Designing an antibody against a HypC/HybG/HupF chaperone

The target is a small chaperone of the HypC/HybG/HupF family from Pseudomonadota, a family that helps assemble hydrogenases. The site is a largely hydrophobic surface of strands, including V7, V20, L22, K27, V28, L45 and Y49, and loops carrying I5, V47 and G48.

Target sequence: MCLAIPVQVKEVLPGEMARVTLDGVSKVISTALVDDVKPGDYLVLHVGYALAKIEPEEAERTLELIRQAAEGAAA

Starting antibody Fv: VH: EVQLVQSGAEVKKPGESLRISCKGSGYISIYDLITWVRQMPGKGLEWMGRIDPSNSDTNYSPSFQGHVTISADKSISTAYLQWSSLKASDTAMYYCARVDGIFPSGFDYWGQGTLVTVSS VL: DIQMTQSPSSLSASVGDRVTITCRASQSIGGMLNWYQQKPGKAPKLLIYAASVLESGVPSRFSGSGSGTDFTLTISSLQPEDFATYYCQQQSISLTWTFGQGTKVEIK

Predicted starting complex, target first:
């Protein structure tokens, strides 16, 4: 099962781009498909594009589910 | 570290079939895609198509649609490029590359290339 | 299908020169533009993705800029190991991804 991975916006960049973080790793992604992106927003991604904003509480729940699945697969 | 290892060079005649492979090792995420790139002798890079190995979803360049088949076997971390009937114009170097299915990455890991020579 | 046009198709330069290569997309690709370096007999090497983000291990003399349809790769001070062919490639949300025709950078 593939869960949409949420990332958090740290910086909005020119050209409909943003700097995001996941697990301390910083990446640049496209915000071309999502309006009004601001620092602190959580986004779900596909092939370098943000597809939607997600509420912070829901993003945190999703990240926890992903971590639990990764720990189970590693065990 | 991600590595992509391609099958060895091939010498073929027009009309023959061929399947070449691209095996991933190290970390390959279920989100990752594999793409194929052709380079004819002395020419530039041409994108051929991509596959999501998790569900076999594929997209082709219009120039290659119907001429090649891209496939994958996720159980052995391997993608394939296949011709049912080779042409002399298929003589080229063929690269596979990894694409991050979540983040923009470019084609960040490349196979070493497979030289295919098709001559009468 | 999005066409990518590089300019120039080749150039001659000396070590230490500032080199600029441009890439134009036939329609907007936002910032989803990559740059590659290729030396004879070798697989391409990613230099820059997302228009301006330097790939790990790539020297800081390489930089990328641009958005929409017009993009630039700059080498601030050309080194002997930088003589190669450079390709841009769009990775927009379109169903196809396309390369530019390449720019060969040669020793003058």
């Amino acid at each position: 099962m593939c869960l949409a991975i949420p990332v958090q916006v740290k910086e909005v960049l020119p050209g409909e781009m943003a700097r995001v973080t996941l697990d301390g790793v910083s990446k640049v992604i496209s915000t071309a498909l999502v309006d009004d992106v601001k620092p602190g927003d959580y986004l779900v991604l596909h092939v370098g594009y943000a597809l939607a904003k997600i509420e912070p509480e829901e993003a945190e729940r999703t990240l926890e589910l992903i971590r639990q699945a990764a720990e189970g697969a590693a065990a | 570290e991600v590595q992509l290892v391609q099958s060895g060079a091939e010498v073929k005649k027009p009309g023959e079939s061929l399947r070449i492979s691209c095996k991933g090792s190290g970390y390959i995420s279920i989100y990752d895609l594999i793409t194929w790139v052709r380079q004819m002798p002395g020419k530039g890079l041409e994108w051929m198509g991509r596959i999501d190995p998790s569900n076999s979803d594929t997209n082709y360049s219009p120039s290659f649609q119907g001429h090649v088949t891209i496939s994958a076997d996720k159980s052995i971390s391997t993608a394939y490029l296949q011709w049912s009937s080779l042409k002399a114009s298929d003589t080229a170097m063929y690269y596979c590359a990894r694409v991050d299915g979540i983040f923009p990455s470019g084609f960040d890991y490349w196979g070493q290339g497979t030289l295919v020579t098709v001559s009468s | 299908d999005i066409q990518m046009t590089q300019s120039p198709s080749s150039l001659s330069a000396s070590v230490g020169d500032r080199v600029t290569i441009t890439c134009r997309a036939s329609q907007s690709i936002g910032g989803m533009l990559n740059w590659y370096q290729q030396k004879p007999g070798k697989a391409p090497k990613l230099l820059i993705y997302a228009a301006s983000v330097l790939e790990s291990g790539v020297p800081s003399r390489f930089s990328g800029s641009g958005s929409g349809t017009d993009f630039t790769l700059t080498i601030s001070s050309l080194q002997p190991e930088d003589f190669a062919t450079y390709y841009c490639q769009q990775q927009s949300i379109s169903l196809t991804w396309t390369f530019g025709q390449g720019t060969k950078v040669e020793i003058k």

Residues are numbered sequentially along each chain. At the start, heavy-chain CDR-H3 lays I102, F103 and P104 across the site, while light-chain M32, I93 and W97 gather around target V47, G48 and Y49. Each trial mutates the current lead, the best design so far, and is compared with it. All structures and changes in binding here are computed, and none is measured in a lab.

1. What does heavy-chain I to D at position 102 do? Predicted affinity stays about level, and the mutation is not kept. The isoleucine rests on target I5 and L45 and makes a backbone hydrogen bond with G48. Aspartate would bring charge to that greasy patch, but the mutant has no reliable pose, so the tie says little about how it fits.

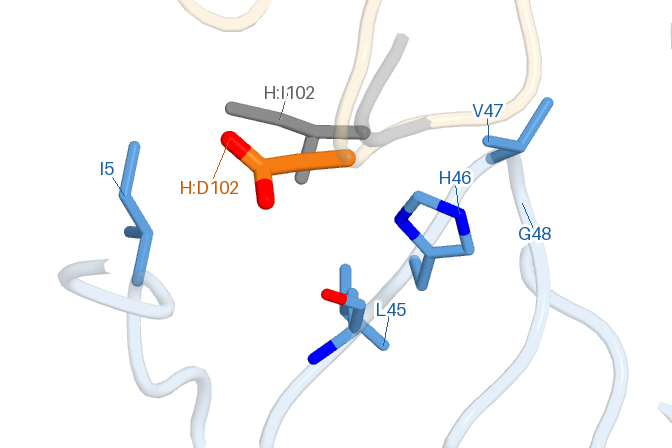
Heavy-chain I to D at position 102 beside target I5, L45 and G48, with the old side chain gray, the new one orange and target residues blue. The close-ups each come from a single predicted structure, whose polar contacts are dashed; the text follows the consensus of the predictions, so the two can differ.

2. What about heavy-chain F to Y at position 103, with light-chain G to S at position 30? Predicted affinity holds steady, so the lead stands. Tyrosine keeps the phenylalanine's contacts with target V7, K27 and L45 but loses L22. The serine adds hydrogen bonds to target S30 and the G15 backbone. A loss and a gain may be cancelling.

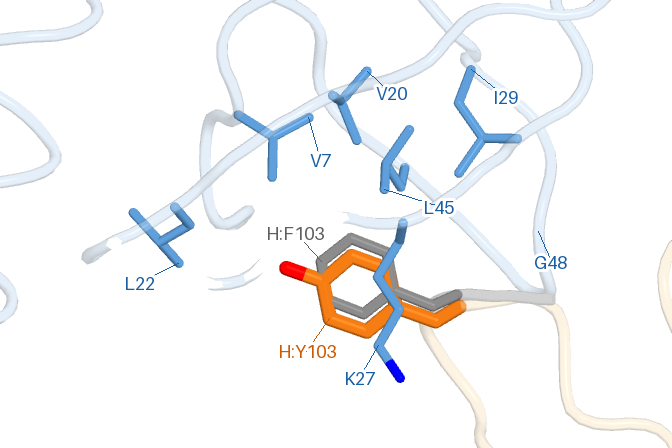
Heavy-chain F to Y at position 103, with target V7, L22, K27 and L45.

3. How does heavy-chain Y to I at position 31 fare alongside light-chain S to D at position 92? Predicted affinity is essentially unchanged, and neither is adopted. The tyrosine lies against target I5, and the serine grazes target Y49. The mutant's placement is too uncertain to say what replaces those contacts.

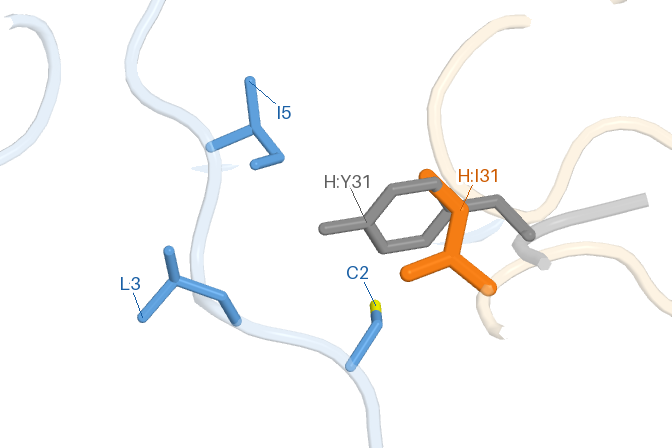
Heavy-chain Y to I at position 31, near target C2, L3 and I5.

4. What happens with heavy-chain F to D at position 103? Predicted affinity falls, and phenylalanine stays. Its ring sits among target V7, L22, K27 and L45. The mutant has no dependable pose, but a short, charged side chain probably suits this mostly nonpolar pocket poorly, even with a lysine nearby.

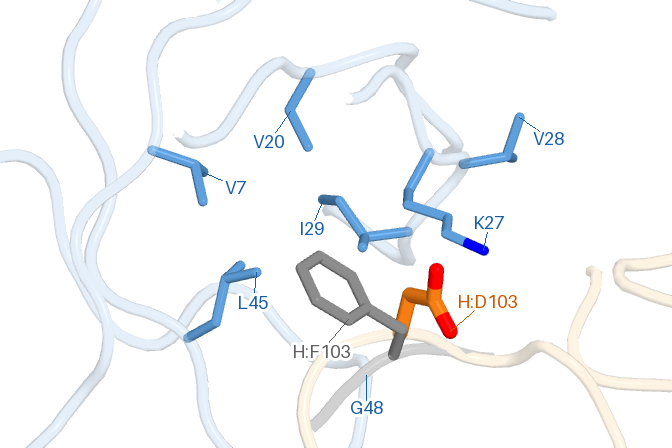
Heavy-chain F to D at position 103, with target V7, K27 and L45.

5. What comes of heavy-chain Y to H at position 31, with light-chain G to T at position 31? Predicted affinity rises, and the pair becomes the current lead. Histidine leans on target I5 as tyrosine did, and threonine only brushes target M17, as glycine did. Heavy-chain P104 loses contact with target V28. These contacts do not explain the gain.

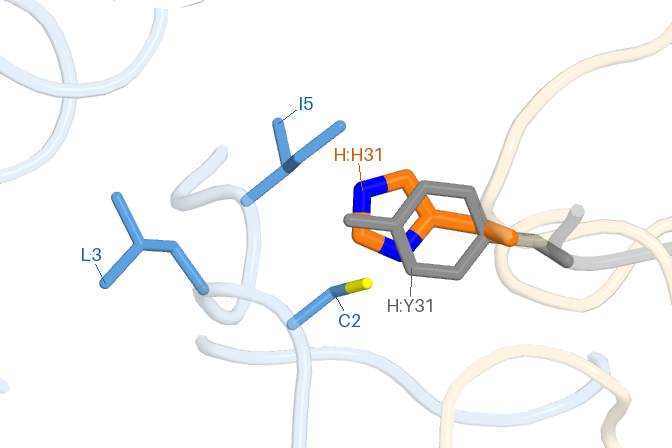
Heavy-chain Y to H at position 31, near target C2, L3 and I5.

6. What follows from heavy-chain S to G at position 54 and G to D at position 101? Predicted affinity falls sharply, and both are dropped. The serine skims target C2, while the glycine's backbone hydrogen-bonds to target V47. Aspartate might crowd that close approach, but with two mutations and no trustworthy pose, the cause remains open.

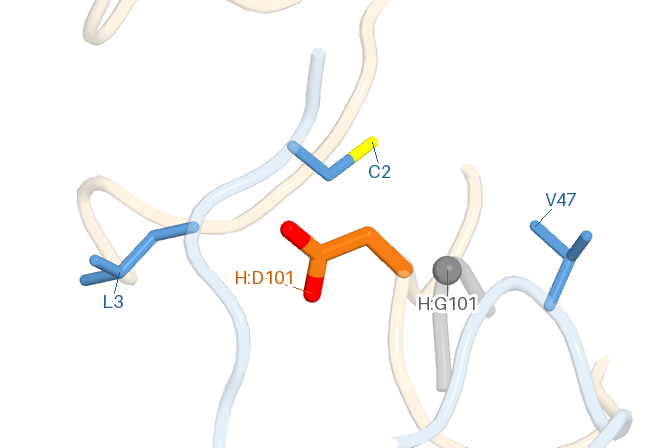
Heavy-chain G to D at position 101, with target C2, L3 and V47.

7. What if we make light-chain T to G at position 31? Predicted affinity decreases, so threonine remains. Glycine lightly touches target G15 as well as M17, and heavy-chain P104 and light-chain V53 pick up contacts with target V28. Those additions do not account for a loss, but the comparison shows that threonine helps the prediction in this background.

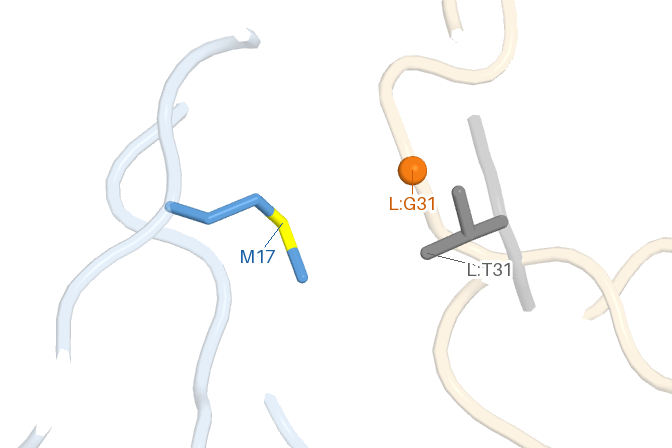
Light-chain T to G at position 31, beside target M17.

8. How about heavy-chain P to A at position 104? Predicted affinity increases, and alanine joins the lead. Proline sits against target G48, whereas alanine meets V47. Heavy-chain F103 now reaches target V20, heavy-chain S105 rests on K27, and light-chain T31 settles onto M17. Removing proline's rigid ring plausibly lets the loop seat itself better.

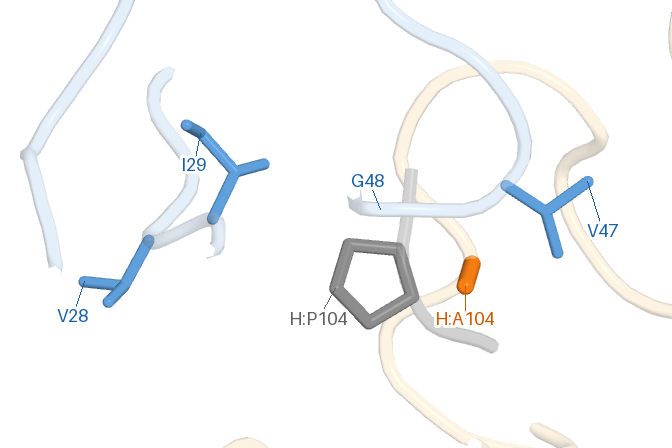
Heavy-chain P to A at position 104, with target V28, I29, V47 and G48.

9. What does light-chain T to V at position 31 bring? Predicted affinity falls, and the lead is unchanged. Valine resembles threonine in shape, with a methyl in place of the hydroxyl, and both lie against target M17. The contacts offer no explanation, though extra hydrophobicity evidently earns nothing here.

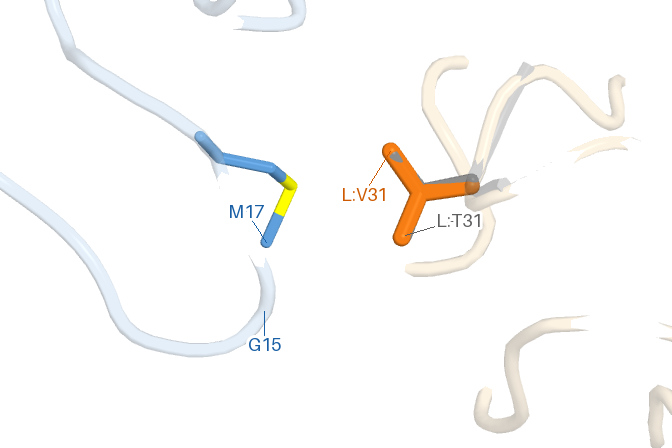
Light-chain T to V at position 31, near target G15 and M17.

10. And light-chain T to G at position 31, on the present lead? Predicted affinity rises, and glycine is carried forward. Contact with target M17 fades, but heavy-chain F103 gains target L22 and light-chain A50 gains V28. The same mutation lowered predicted affinity in trial 7. Only heavy-chain position 104 differs, which suggests that the preference here depends on how CDR-H3 sits.

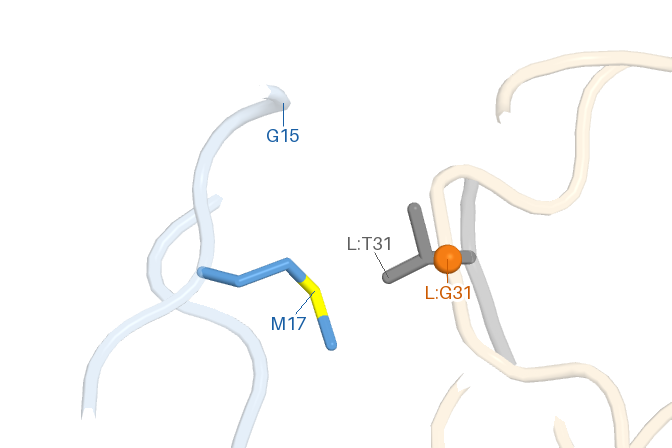
Light-chain T to G at position 31, near target G15 and M17.

11. What results from heavy-chain H to R at position 31 and F to L at position 103? Predicted affinity decreases steeply, and neither is retained. Arginine trades a faint touch on target I5 for a salt bridge with D23. Leucine keeps target L22 and K27 but gives up V7, V20 and L45, and heavy-chain I102 slips off I5. The salt bridge apparently cannot repay the lost packing.

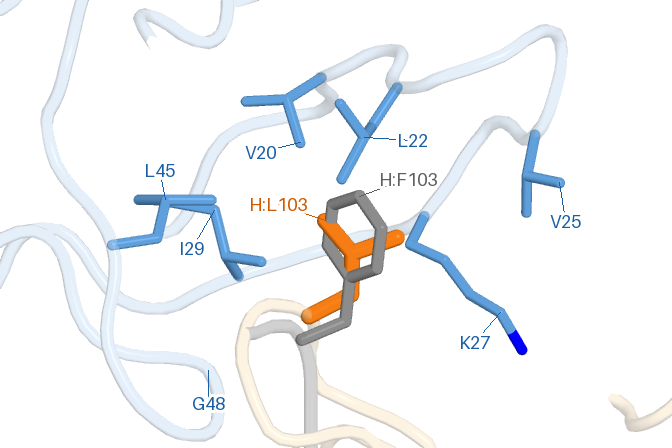
Heavy-chain F to L at position 103, with target V20, L22, K27 and L45.

12. What is the effect of heavy-chain I to S at position 102? Predicted affinity falls a long way, so isoleucine stays. Serine holds target L45 and the backbone bond to G48, but loses I5 and the backbone bond to V47. Light-chain Y49 also leaves target V28, though new backbone bonds form elsewhere. Isoleucine's nonpolar bulk probably anchors this lead; the tie with aspartate in trial 1 came in an earlier design, without a reliable pose.

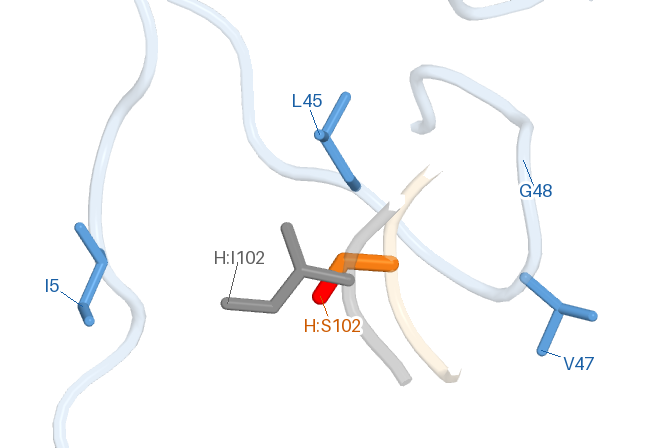
Heavy-chain I to S at position 102, with target I5, L45, V47 and G48.

13. How does heavy-chain F to L at position 103 do alone? There is a large decrease in predicted affinity, and the lead stands. Of the ring's partners, leucine retains only target K27. Heavy-chain A104 loses target V47, and light-chain Y49 loses its packing and hydrogen bond with V28. Leucine is hydrophobic too, so the pocket likely needs the ring's reach and flat shape.

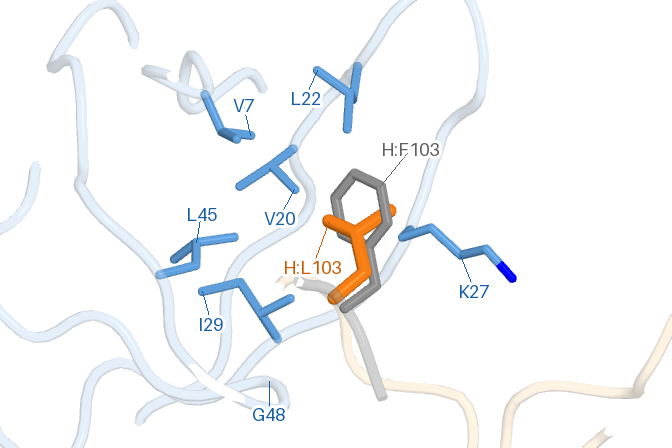
Heavy-chain F to L at position 103, with target V7, V20, L22, K27 and L45.

14. What about heavy-chain F to L at position 103 with light-chain S to A at position 52? Predicted affinity falls heavily, and the pair is set aside. Neither serine nor alanine makes lasting contact with the target. Leucine again holds only target K27, and light-chain Y49 shifts from V28 to K27. The leucine is the likely cause, given trial 13.

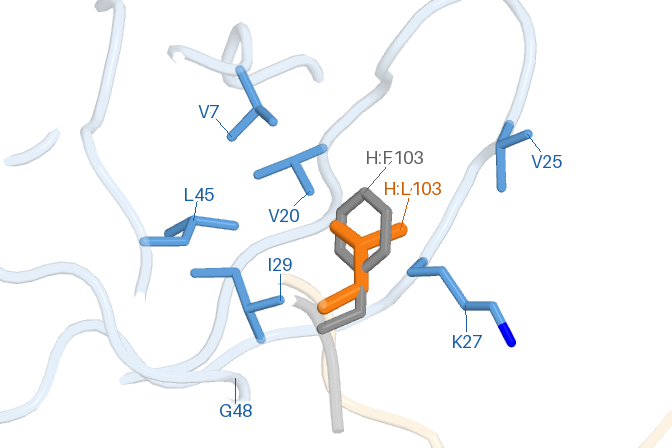
Heavy-chain F to L at position 103, with target V7, V20, K27 and L45.

15. What does heavy-chain S to Y at position 105 do? Predicted affinity decreases greatly, and serine is kept. Both side chains rest on target K27, so the ring finds no new partner, while light-chain Y49 stops packing against target V28. The added bulk may disturb that neighboring contact.

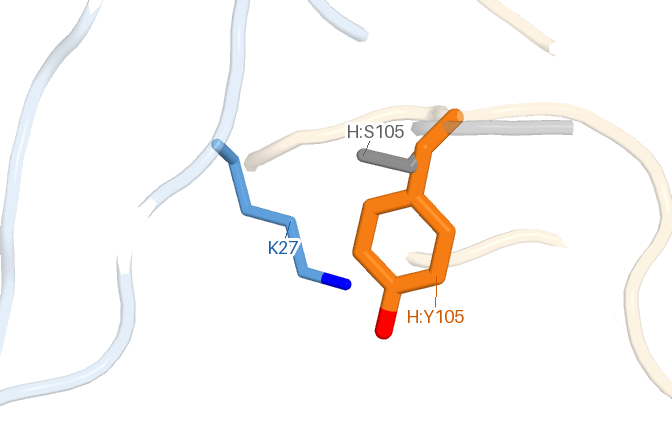
Heavy-chain S to Y at position 105, beside target K27.

16. What happens when heavy-chain F to L at position 103 accompanies light-chain S to D at position 92? Predicted affinity falls far, and neither mutation is taken up. Aspartate grazes target Y49 just as serine does. Leucine touches target L22 and K27 but misses V7, V20 and L45, while heavy-chain A104 moves from V47 to I29. An underfilled pocket again seems the best explanation.

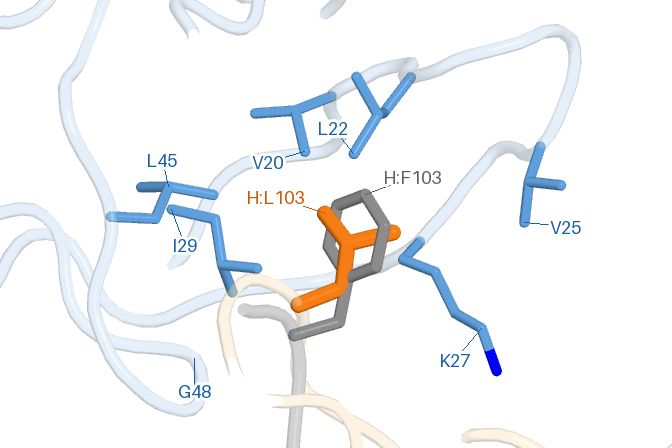
Heavy-chain F to L at position 103, with target V20, L22, K27 and L45.

The best design is the lead from trial 10, with a confidently modelled interface and far higher predicted affinity than the start. It carries heavy-chain Y to H at position 31 and P to A at position 104, with light-chain position 31 back at glycine.

Final design: VH: EVQLVQSGAEVKKPGESLRISCKGSGYISIHDLITWVRQMPGKGLEWMGRIDPSNSDTNYSPSFQGHVTISADKSISTAYLQWSSLKASDTAMYYCARVDGIFASGFDYWGQGTLVTVSS VL: DIQMTQSPSSLSASVGDRVTITCRASQSIGGMLNWYQQKPGKAPKLLIYAASVLESGVPSRFSGSGSGTDFTLTISSLQPEDFATYYCQQQSISLTWTFGQGTKVEIK

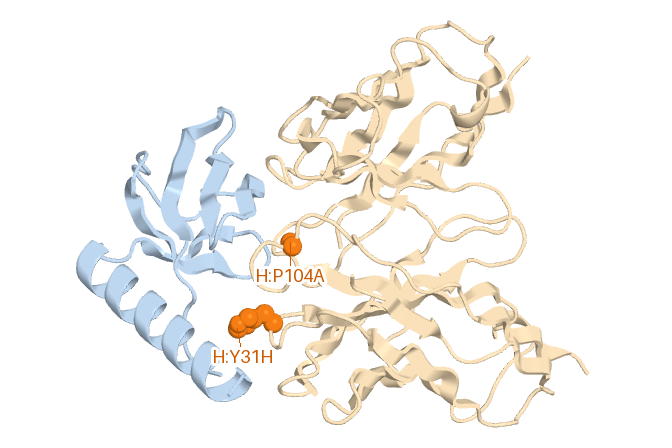
The final complex, with the target pale blue, the binder pale orange and side chains that differ from the start as orange spheres.

The predictions favor an interface built around heavy-chain CDR-H3. Position 103 wants an aromatic ring, with phenylalanine spanning target V7, V20, L22, K27 and L45. Isoleucine at 102 covers target I5 and L45, and the backbone of heavy-chain G101 and I102 bonds with target V47 and G48. Small residues suit the rest of this stretch: alanine at 104 and serine at 105.

The light chain surrounds this core, with Y49, A50 and V53 on target V28, M32 and I93 on target Y49, and W97 on target V47, though none of these is mutated here. Light-chain position 31 favors glycine once heavy-chain A104 is present, and the separate value of heavy-chain H31 is unresolved. The predictions argue against leucine or aspartate at heavy-chain 103, serine at 102, a bulky ring at 105, and giving up core packing for a salt bridge at the edge.